User: What part of the target does this binder cover? The target is the 25S rRNA (uridine-N(3))-methyltransferase BMT5-like domain-containing protein from Candidatus Marsarchaeota, and the binder is a 70-residue minibinder.
Target sequence: MNKLFWQQYRTRSITEKHVSHNPSNDTYISQAGYVIEECIPANSKRILILGNDHFLLRETLRLLTAHAKLAQITLASNSADLEKTLLEISKIRRRKVNAVVCDFSQPPFKKAVFEHLIILNIYPPMFKRALDLPSLSFLAFFLKKPKAILSCTREMGYSVKGIVSNSWFLVIGKRGLSE
Starting binder: SKDELIRRRLEERIAKVIEEYGVSIKLGSVKEGGKTKFFIEFDASNNPKLMDLAHDILREVLNEVDAEFA

Modelled complex:
């Protein structure tokens, strides 16, 4: 009953194959684009991205703004270099990108304000603190194998899929319940 | 070929896991720059060890085949 993203990866990844020289970054871009298109509706209204890595933040913003063209995107980072990321974003003709520098152990967001959450290489316990925020789904990318993902996600009502390669891990959670 | 051997061994290991535990696991690959990258997709909702198991299978097969083609 769950549709596998796999067949679509095999047939659609051709257009995304010419990306960066870093093997982990190349794989992220190819997978993130596909997963964003499959999991985040193009008409989404409010999306939160959490991350500290400038490259992951920039490329995720680029992919997301190309897909969800009217969304209000909030970027949250604990990195002092957030200004560099904003400068790169200013080259994108999109309506709104909000930037917040915060302590991820106490994120300054109310629950259910965002429909979708994208988590970039942030691990428990901070990962767990974020899962309450989105009302519909999360996409989480990890460069190292995360621990305790299922225990973090189960009690919050997510249906969860994992994708594992030798060098990266992707976790997709959706709240499958109607009201 | 090396990639075909990797795929075959991954399929064998995954088939055993599906048979023994009745879980949903699939193997996939993508070519990037002429190199095949393998990955494993699974339903993680009720199976807390599947991420570890899938990663172990992938790593072990890749290492075995790399050693044989060295």
């Amino acid at each position: 009953m769950n549709k596998l993203f796999w067949q679509q990866y095999r047939t659609r990844s051709i257009t995304e194959k010419h990306v960066s020289h870093n093997p982990s970054n190349d794989t992220y871009i190819s997978q993130a684009g596909y997963v964003i298109e499959e999991c985040i509706p193009a008409n989404s209204k409010r999306i939160l991205i959490l991350g500290n890595d400038h490259f992951l933040l920039r490329e995720t913003l680029r992919l997301l703004t190309a897909h969800a063209k009217l969304a209000q995107i909030t970027l949250a980072s604990n990195s002092a270099d957030l200004e560099k990321t904003l400068l790169e974003i200013s080259k994108i003709r999109r309506r709104k990108v909000n930037a917040v520098v915060c302590d991820f152990s106490q994120p300054p967001f109310k629950k259910a304000v965002f429909e979708h959450l994208i988590i970039l290489n942030i691990y428990p316990p901070m990962f767990k603190r974020a899962l309450d925020l989105p009302s519909l789904s999360f996409l989480a990318f990890f460069l190292k194998k995360p621990k305790a993902i299922l225990s973090c996600t189960r009690e919050m009502g997510y249906s969860v899929k994992g994708i594992v390669s030798n060098s990266w891990f992707l976790v997709i959670g959706k709240r499958g319940l109607s009201e | 070929s090396k990639d075909e051997l990797i795929r075959r061994r991954l399929e064998e290991r995954i088939a055993k896991v599906i048979e023994e535990y009745g879980v949903s696991i699939k193997l996939g690959s993508v070519k990037e720059g002429g190199k095949t990258k393998f990955f494993i997709e699974f339903d993680a909702s009720n199976n807390p060890k599947l991420m570890d198991l899938a990663h172990d299978i992938l790593r072990e097969v890749l290492n075995e085949v790399d050693a044989e083609f060295a």

Reply: It covers an exposed strand, target residues 160 to 164, and the ground on either side. Binder strand 2 runs along it: Ile40, Phe42 and Ala44 make backbone hydrogen bonds to target Val164, Gly162 and Val160. Binder helix 2 lies over target Lys145 and Phe169, with Asp52 in a salt bridge to that lysine. On binder strand 1, Glu32 hydrogen-bonds to target Ser30. All of this, structures and outcomes alike, comes from a prediction model; nothing has been measured in an assay. "The template" means the best design so far, beginning with this one.

User: Take Phe38His with Asp43Asn, both on binder strand 2. Phe38 grazes target Val164, Ser165 and Asn166, and Asp43 grazes Val160. Does the mutant bind better or worse than the template?

Reply: Worse, by prediction, so the template stays. His38 still grazes Val164 and Ser165, and Asn43 touches Val160 and Lys161 lightly. Ala44 loses its packing against Val160. Asn43 also gives up a negative charge near Lys161, which may contribute.

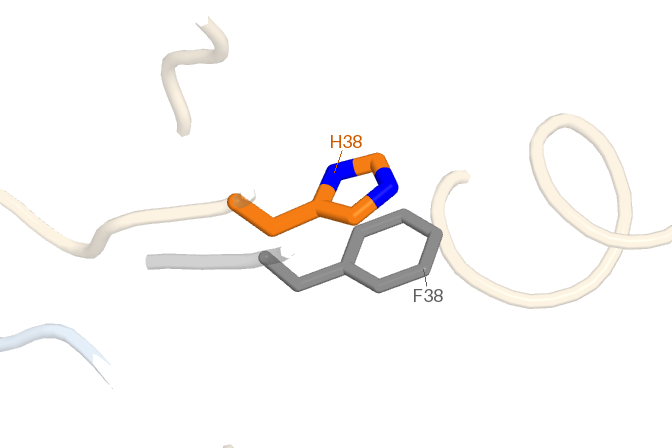
Close-up of Phe38His, old side chain gray and new one orange, with no target residue (blue in these views) close enough to be drawn. In every panel, a dashed line is a polar contact in that particular model; the text follows the consensus of the predictions, so the two can differ.

User: Now Ser45Trp with Asp52Trp. Ser45, in the loop, bonds to Val160 through both its backbone and its side chain; Asp52, on helix 2, holds Lys145 in a salt bridge. Are these gain-of-affinity swaps?

Reply: No, predicted affinity falls sharply, and the template is kept. The model no longer places the binder with any confidence, so there are no new contacts to read. Two bulky tryptophans replace two small polar anchors, and losing the charge pair with Lys145 probably hurts.

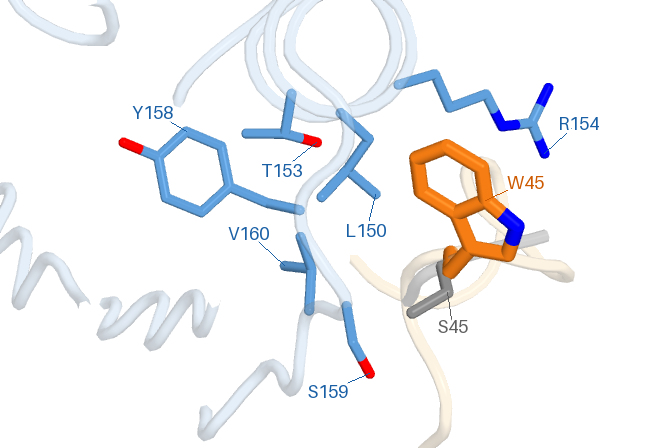
Close-up of Ser45Trp, with target Leu150, Thr153, Arg154, Tyr158, Ser159 and Val160.

User: What about Ser29Phe with Asp43Glu? Ser29, on strand 1, brushes target Trp6 and Arg10, and Asp43 again only grazes Val160. Is the mutant an improvement or a regression?

Reply: Neither; it is predicted to perform on par, and the template stands. The pose shifts, Phe29 lightly touches target Gln7 and Glu16, and Glu43 grazes Val160 and Lys161. Ser45 loses its side-chain bond to the Val160 backbone. Phe29 probably adds little because it finds no firm greasy partner.

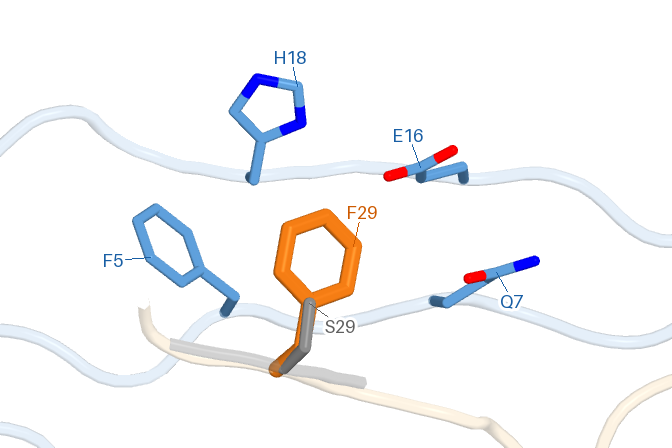
Close-up of Ser29Phe, the old binder laid onto the new pose, with target Phe5, Gln7, Glu16 and His18.

User: Next, Ser45Thr with His55Asp. Ser45 has its two bonds to Val160, and His55, on helix 2, rests against Lys145, Val164 and Phe169. Better or worse than the template?

Reply: Better, the model predicts, so this mutant becomes the template. Thr45 keeps both bonds and adds packing against Ser159. Asp55 keeps all three neighbors and gains a salt bridge with Lys145, a natural match of charges. The pose also shifts, bringing Ala54 against Val164. The two swaps came together, so their shares can't be separated.

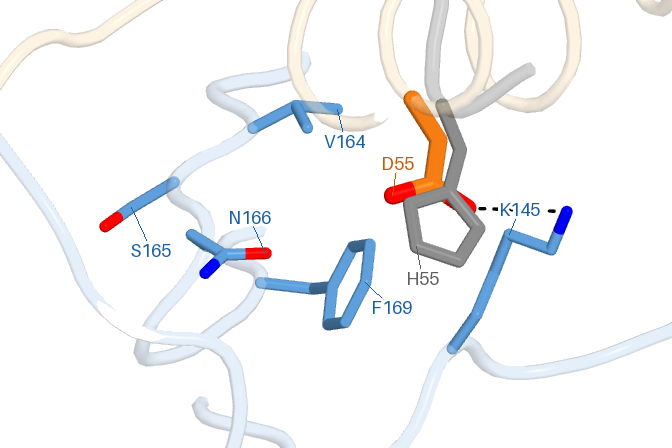
Close-up of His55Asp, with target Lys145, Val164, Ser165, Asn166 and Phe169.

User: On that new template, try Gly28Ile with Glu32Asn, both on strand 1. Gly28 has no steady contact; Glu32 hydrogen-bonds to Ser30. Do these swaps gain affinity?

Reply: Yes, predicted affinity improves, and both are carried forward. Ile28 now rests against target Tyr34, while Asn32 merely grazes Ser30. The pose shifts, bringing Lys37 against Ser30 and Pro48 against Leu150. A greasy side chain beside an aromatic ring is a plausible source of the gain, though Asn32 arrived with it.

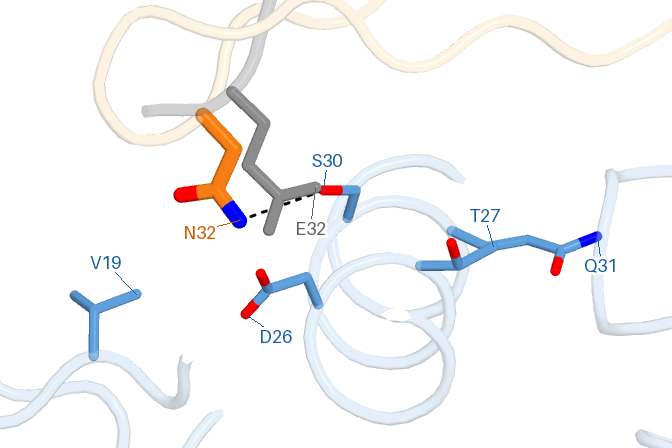
Close-up of Glu32Asn, with target Val19, Asp26, Thr27, Ser30 and Gln31.

User: Then Ile40Lys with Asp55Phe. Ile40 pairs with Val164 through its backbone; Asp55 has its salt bridge to Lys145 and touches Val164 and Phe169. Improvement or regression?

Reply: A regression, and a large one by prediction; the template is unchanged. Lys40 keeps the backbone bond. Phe55 packs against Val164, Asn166 and Phe169 but cannot pair with Lys145's charge, which is one likely cost. Thr45 also loses a backbone bond to target Arg154.

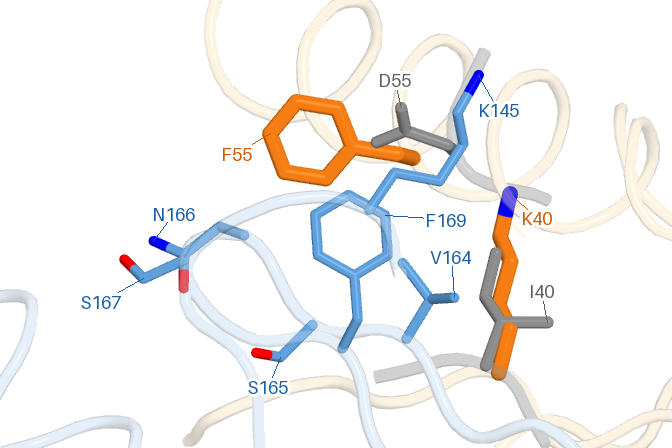
Close-up of Asp55Phe and Ile40Lys, with target Lys145, Val164, Ser165, Asn166, Ser167 and Phe169.

User: Farther along helix 2, Arg59Leu with Leu62Met. Arg59 touches nothing steadily, and Leu62 rests against Asn166. Better or worse?

Reply: Neither; predicted binding looks about equal, and the template stays. Leu59 finds no steady contact, and Met62 loses the one to Asn166. That end of the helix seems to carry little of the predicted binding.

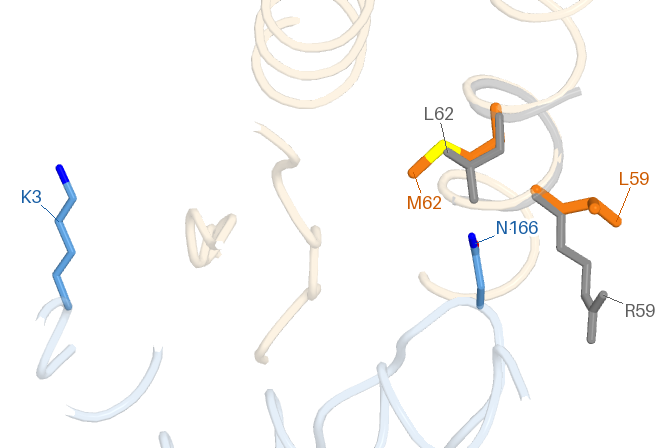
Close-up of Leu62Met and Arg59Leu, with target Lys3 and Asn166.

User: Back on strand 2, Ile40Gln with Phe42Trp. Ile40 has its backbone bond to Val164; Phe42 has one to Gly162 and packs there too. Are these gain-of-affinity swaps?

Reply: No, they are predicted to reduce affinity severely, so the template holds. Both backbone bonds survive, and Trp42 even reaches Ile163 and Val164. The only listed loss is Leu58's packing against Val164. The contacts don't account for so large a drop.

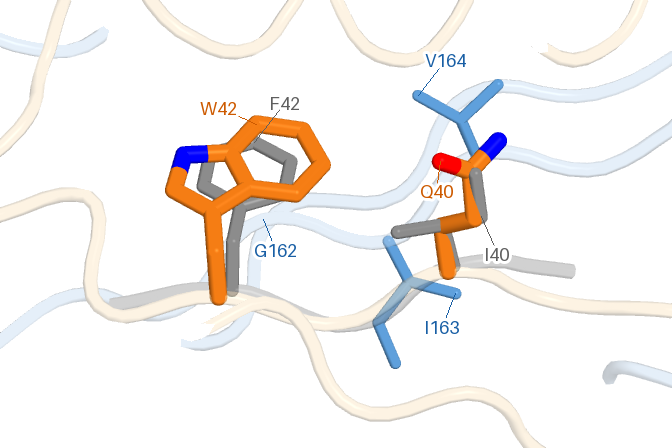
Close-up of Phe42Trp and Ile40Gln, with target Gly162, Ile163 and Val164.

User: And Ile28Lys with Asp55Phe? Ile28 sits against Tyr34, and Asp55 has its salt bridge to Lys145. Is that an improvement or a regression?

Reply: A regression, according to the model, and the template remains. Lys28 swaps the tyrosine for a salt bridge with target Glu38. Phe55 keeps Val164 and Phe169 but gives up the charge pair with Lys145. Lys37, Met51 and Ala54 each lose a contact as well. The new salt bridge apparently doesn't repay those losses.

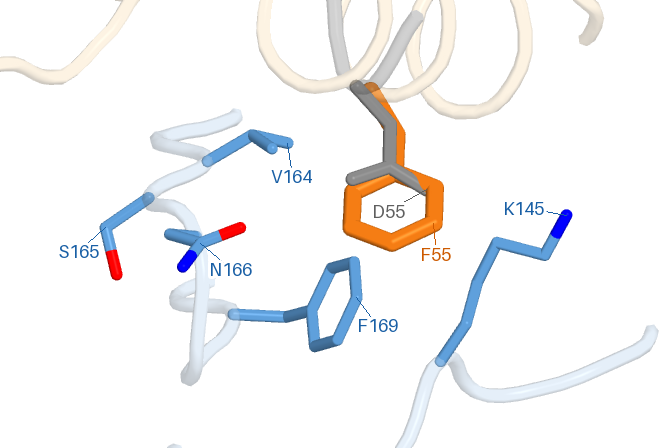
Close-up of Asp55Phe, with target Lys145, Val164, Ser165, Asn166 and Phe169.

User: Consider Glu41Asn with Leu58Trp. Glu41, on strand 2, packs against Lys161 and Ile163 and forms a salt bridge with that lysine; Leu58, on helix 2, touches Val164 and Ser165. Better or worse than the template?

Reply: Neither; the two are predicted to bind about equally, and the template is kept. Asn41 trades the salt bridge for a hydrogen bond to Tyr34. Trp58 bonds to the backbone of Val164 and Ser165 and reaches Asn166. Pro48, Met51 and Asp55 each lose a contact, so gains and losses may roughly cancel.

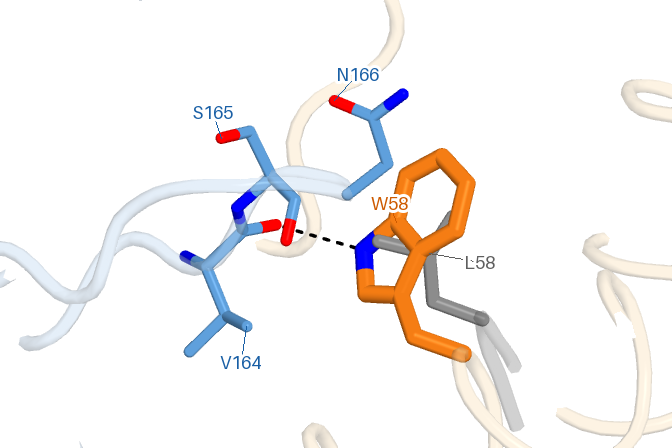
Close-up of Leu58Trp, with target Val164, Ser165 and Asn166.

User: How about Met51Phe with Asp55Asn, both on helix 2? Met51 rests on Lys145, Pro146 and Phe169; Asp55 has its salt bridge. Do they gain affinity?

Reply: No, predicted affinity is essentially unchanged, and the template stays. Phe51 spreads onto Leu150, Gly162 and Val171 as well. Asn55, being uncharged, loses the salt bridge and its contact with Lys145. The broader greasy contact may offset that loss.

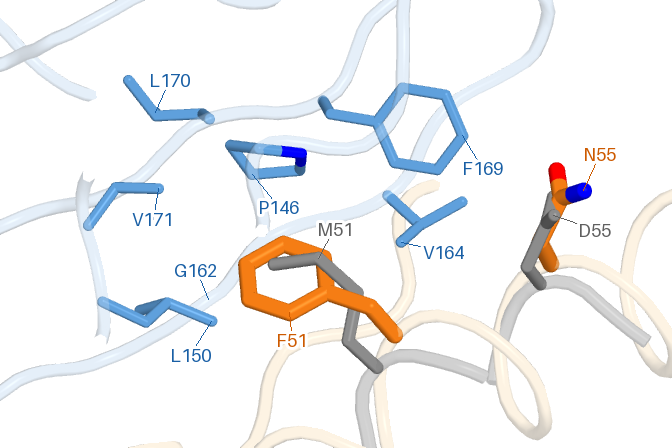
Close-up of Met51Phe and Asp55Asn, with target Pro146, Leu150, Gly162, Val164, Phe169, Leu170 and Val171.

User: Phe42Arg with Thr45Tyr, then. Phe42 bonds to Gly162 through its backbone and packs there. Thr45 has backbone bonds to Arg154 and Val160, plus a side-chain bond to Val160's backbone. Improvement or regression?

Reply: A regression, predicted to be large; the template is unchanged. The model cannot settle on a reliable placement, so no new contacts can be described. Putting a charged arginine where a greasy ring sat is a likely problem, but Tyr45 may share the blame.

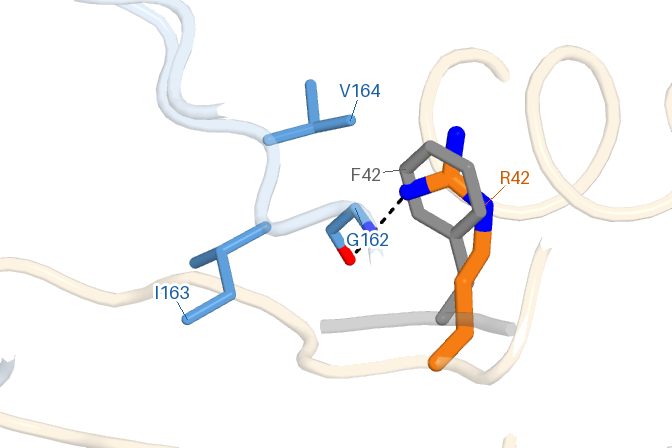
Close-up of Phe42Arg, with target Gly162, Ile163 and Val164.

User: Now Lys26Arg with Ala44Trp. Lys26, on strand 1, has no steady contact. Ala44, in the loop, touches Leu150, Val160 and Lys161 and has a backbone bond to Val160. Better or worse?

Reply: Better, by prediction, and this mutant is the new template. Trp44 keeps everything Ala44 had and adds Ile149 and Val171, while Arg26 hydrogen-bonds to Tyr34. Glu41 loses its salt bridge with Lys161. The larger aromatic surface over greasy residues probably helps, though Arg26 came with it.

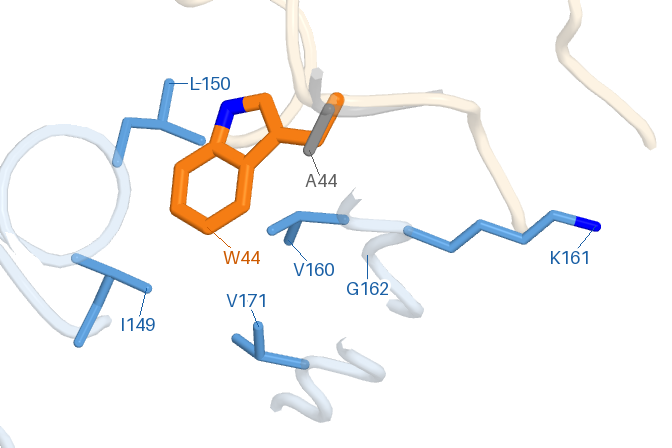
Close-up of Ala44Trp, with target Ile149, Leu150, Val160, Lys161, Gly162 and Val171.

User: Suppose Trp44 goes back to alanine while Asn32 becomes valine: Asn32Val with Trp44Ala. Asn32 now hydrogen-bonds to Ser30, and Trp44 covers Ile149, Leu150, Val160, Lys161 and Val171. Is that a gain in affinity?

Reply: No, affinity is predicted to drop, so the template stands. Ala44 keeps only Leu150, Val160 and the backbone bond. Val32 moves to target Val19 and cannot hydrogen-bond through its side chain. The pose shifts, and Arg26 loses Tyr34. The shrunken greasy contact at 44 is a likely cost.

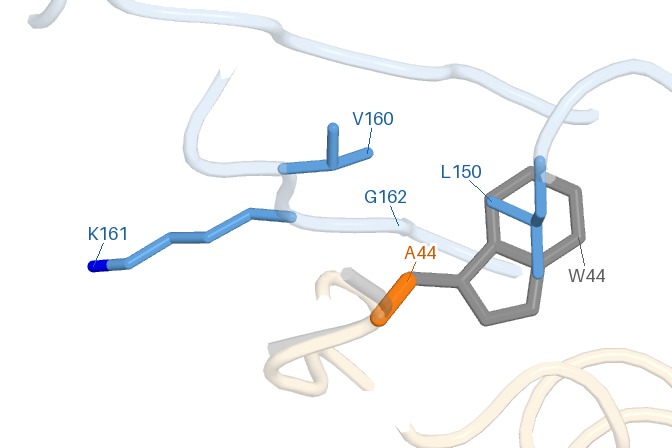
Close-up of Trp44Ala, the old binder laid onto the new pose, with target Leu150, Val160, Lys161 and Gly162.

User: Phe39Arg with Thr45Asn? Phe39, on strand 2, packs against Ser30, Gln31, Ile163 and Ser165; Thr45 bonds to Val160 through backbone and side chain. Improvement or regression?

Reply: A regression in the prediction, and the template is retained. Arg39 loses Ser30 but keeps the other three. Asn45 loses the backbone pairing with Val160, though its side chain still bonds there, and it gains a backbone bond to Arg154. Arginine's charge probably suits Ile163 less well than phenylalanine does.

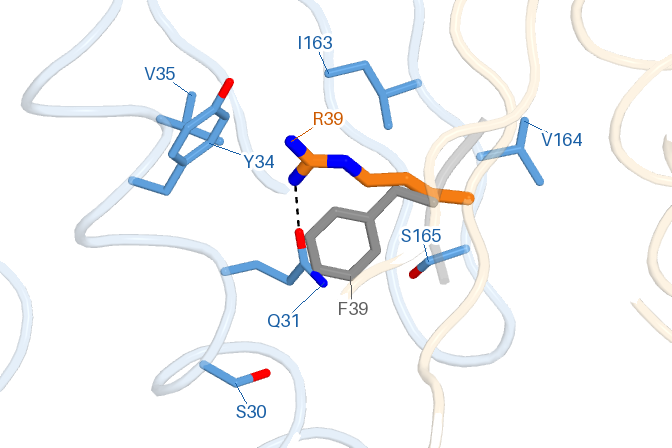
Close-up of Phe39Arg, with target Ser30, Gln31, Tyr34, Val35, Ile163, Val164 and Ser165.

User: Try Trp44Tyr with Ala54Lys. Trp44 has its broad greasy contact, and Ala54, on helix 2, sits against Val164. Does the mutant bind better or worse than the template?

Reply: Much worse, the model predicts; no change to the template. Tyr44 keeps Leu150 and Val160 and picks up Phe169, but loses Ile149, Lys161 and Val171. Lys54 makes no steady contact. Met51 and Asp52 both let go of Lys145, perhaps because Lys54 brings another positive charge to that helix.

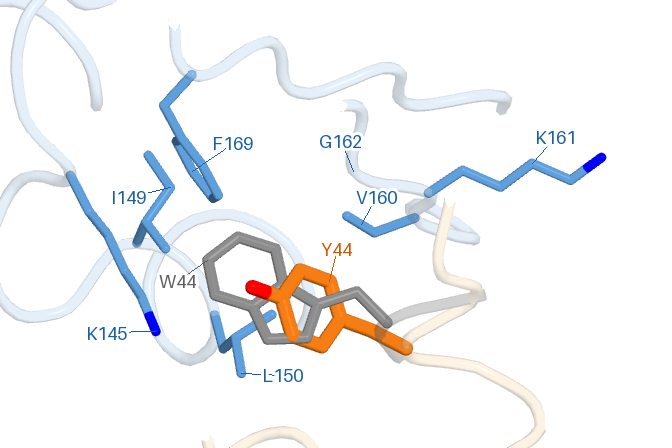
Close-up of Trp44Tyr, with target Lys145, Ile149, Leu150, Val160, Lys161, Gly162 and Phe169.

User: Glu41Trp with Asp55Val: Glu41 now packs only against Ile163, and Asp55 still has its salt bridge to Lys145. Are these gain-of-affinity swaps?

Reply: No, they are predicted to reduce affinity, and the template remains. Trp41 spreads over Tyr34, Lys161, Ile163 and Ile172. Val55 keeps Val164 and Phe169 but has no charge for Lys145, a likely cost that the extra contact at 41 doesn't cover. Arg26 also loses Tyr34.

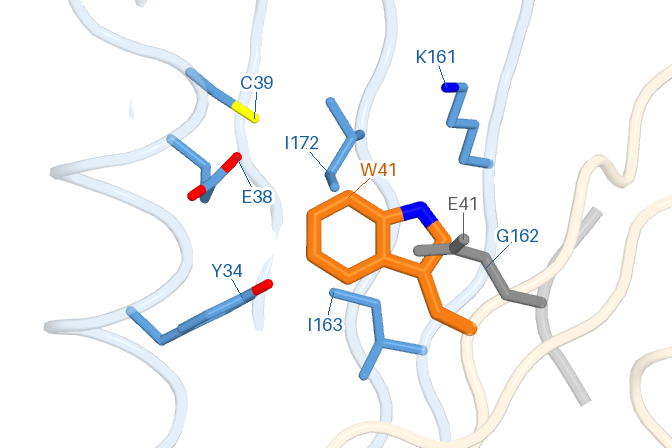
Close-up of Glu41Trp, with target Tyr34, Glu38, Cys39, Lys161, Gly162, Ile163 and Ile172.

User: And Glu41Asp with Asp43Glu, two acids changing length? Glu41 packs against Ile163, and Asp43 grazes Val160 and Lys161. Improvement or regression?

Reply: A regression, and a large one by prediction; the template holds. Asp41 gains a hydrogen bond to Tyr34 and a salt bridge with Lys161, and Glu43 grazes the same residues as before. Arg26 ends up near Lys161, like charge facing like. The contacts don't explain a fall of this size.

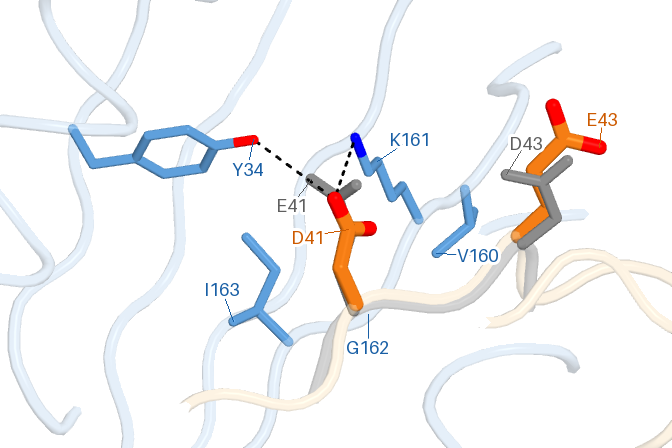
Close-up of Glu41Asp and Asp43Glu, the old binder laid onto the new pose, with target Tyr34, Val160, Lys161, Gly162 and Ile163.

User: Which design stands as the best, then?

Reply: The one carrying Lys26Arg, Gly28Ile, Glu32Asn, Ala44Trp, Ser45Thr and His55Asp. It is predicted to bind far better than the starting design, and the model is confident in its interface.
Final sequence: SKDELIRRRLEERIAKVIEEYGVSIRLISVKNGGKTKFFIEFDWTNNPKLMDLADDILREVLNEVDAEFA

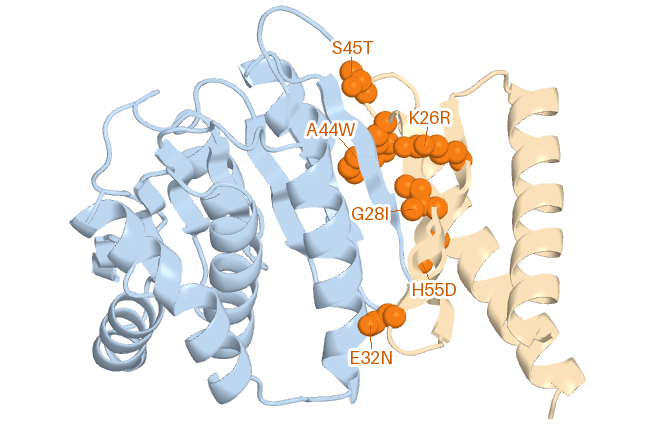
The whole final complex, target pale blue and binder pale orange, with the side chains that differ from the start as orange spheres.

User: So what does this target want from a binder?

Reply: The predictions favor four things. First, acids on helix 2 facing target Lys145: Asp52 and Asp55 both pair with it. Phenylalanine or valine at 55 appears only in weaker mutants, though asparagine alongside Phe51 comes out even.

Second, a broad aromatic at 44 over Ile149, Leu150, Val160 and Val171. Tryptophan appears in the gain, and alanine and tyrosine in losses, always with a second swap present.

Third, a well-kept strand 2 along target residues 160 to 164. Phenylalanine is favored at 39 and 42 and isoleucine at 40; every replacement tried there sits in a weaker mutant, even when the backbone bonds survive. At 45, a small threonine that bonds to Val160 is favored over tryptophan, tyrosine or asparagine.

Fourth, on strand 1, a greasy residue at 28 against Tyr34, with asparagine at 32 near Ser30. Lysine at 28 and valine at 32 both appear in losing pairs.

Avoid adding positive charge near Lys145, and don't judge a swap by its contact count: Trp41 and Trp42 both gain contacts in mutants predicted to be weaker. Positions 58, 59 and 62 look more tolerant. Since the swaps came in pairs, each lesson about a single position remains an inference.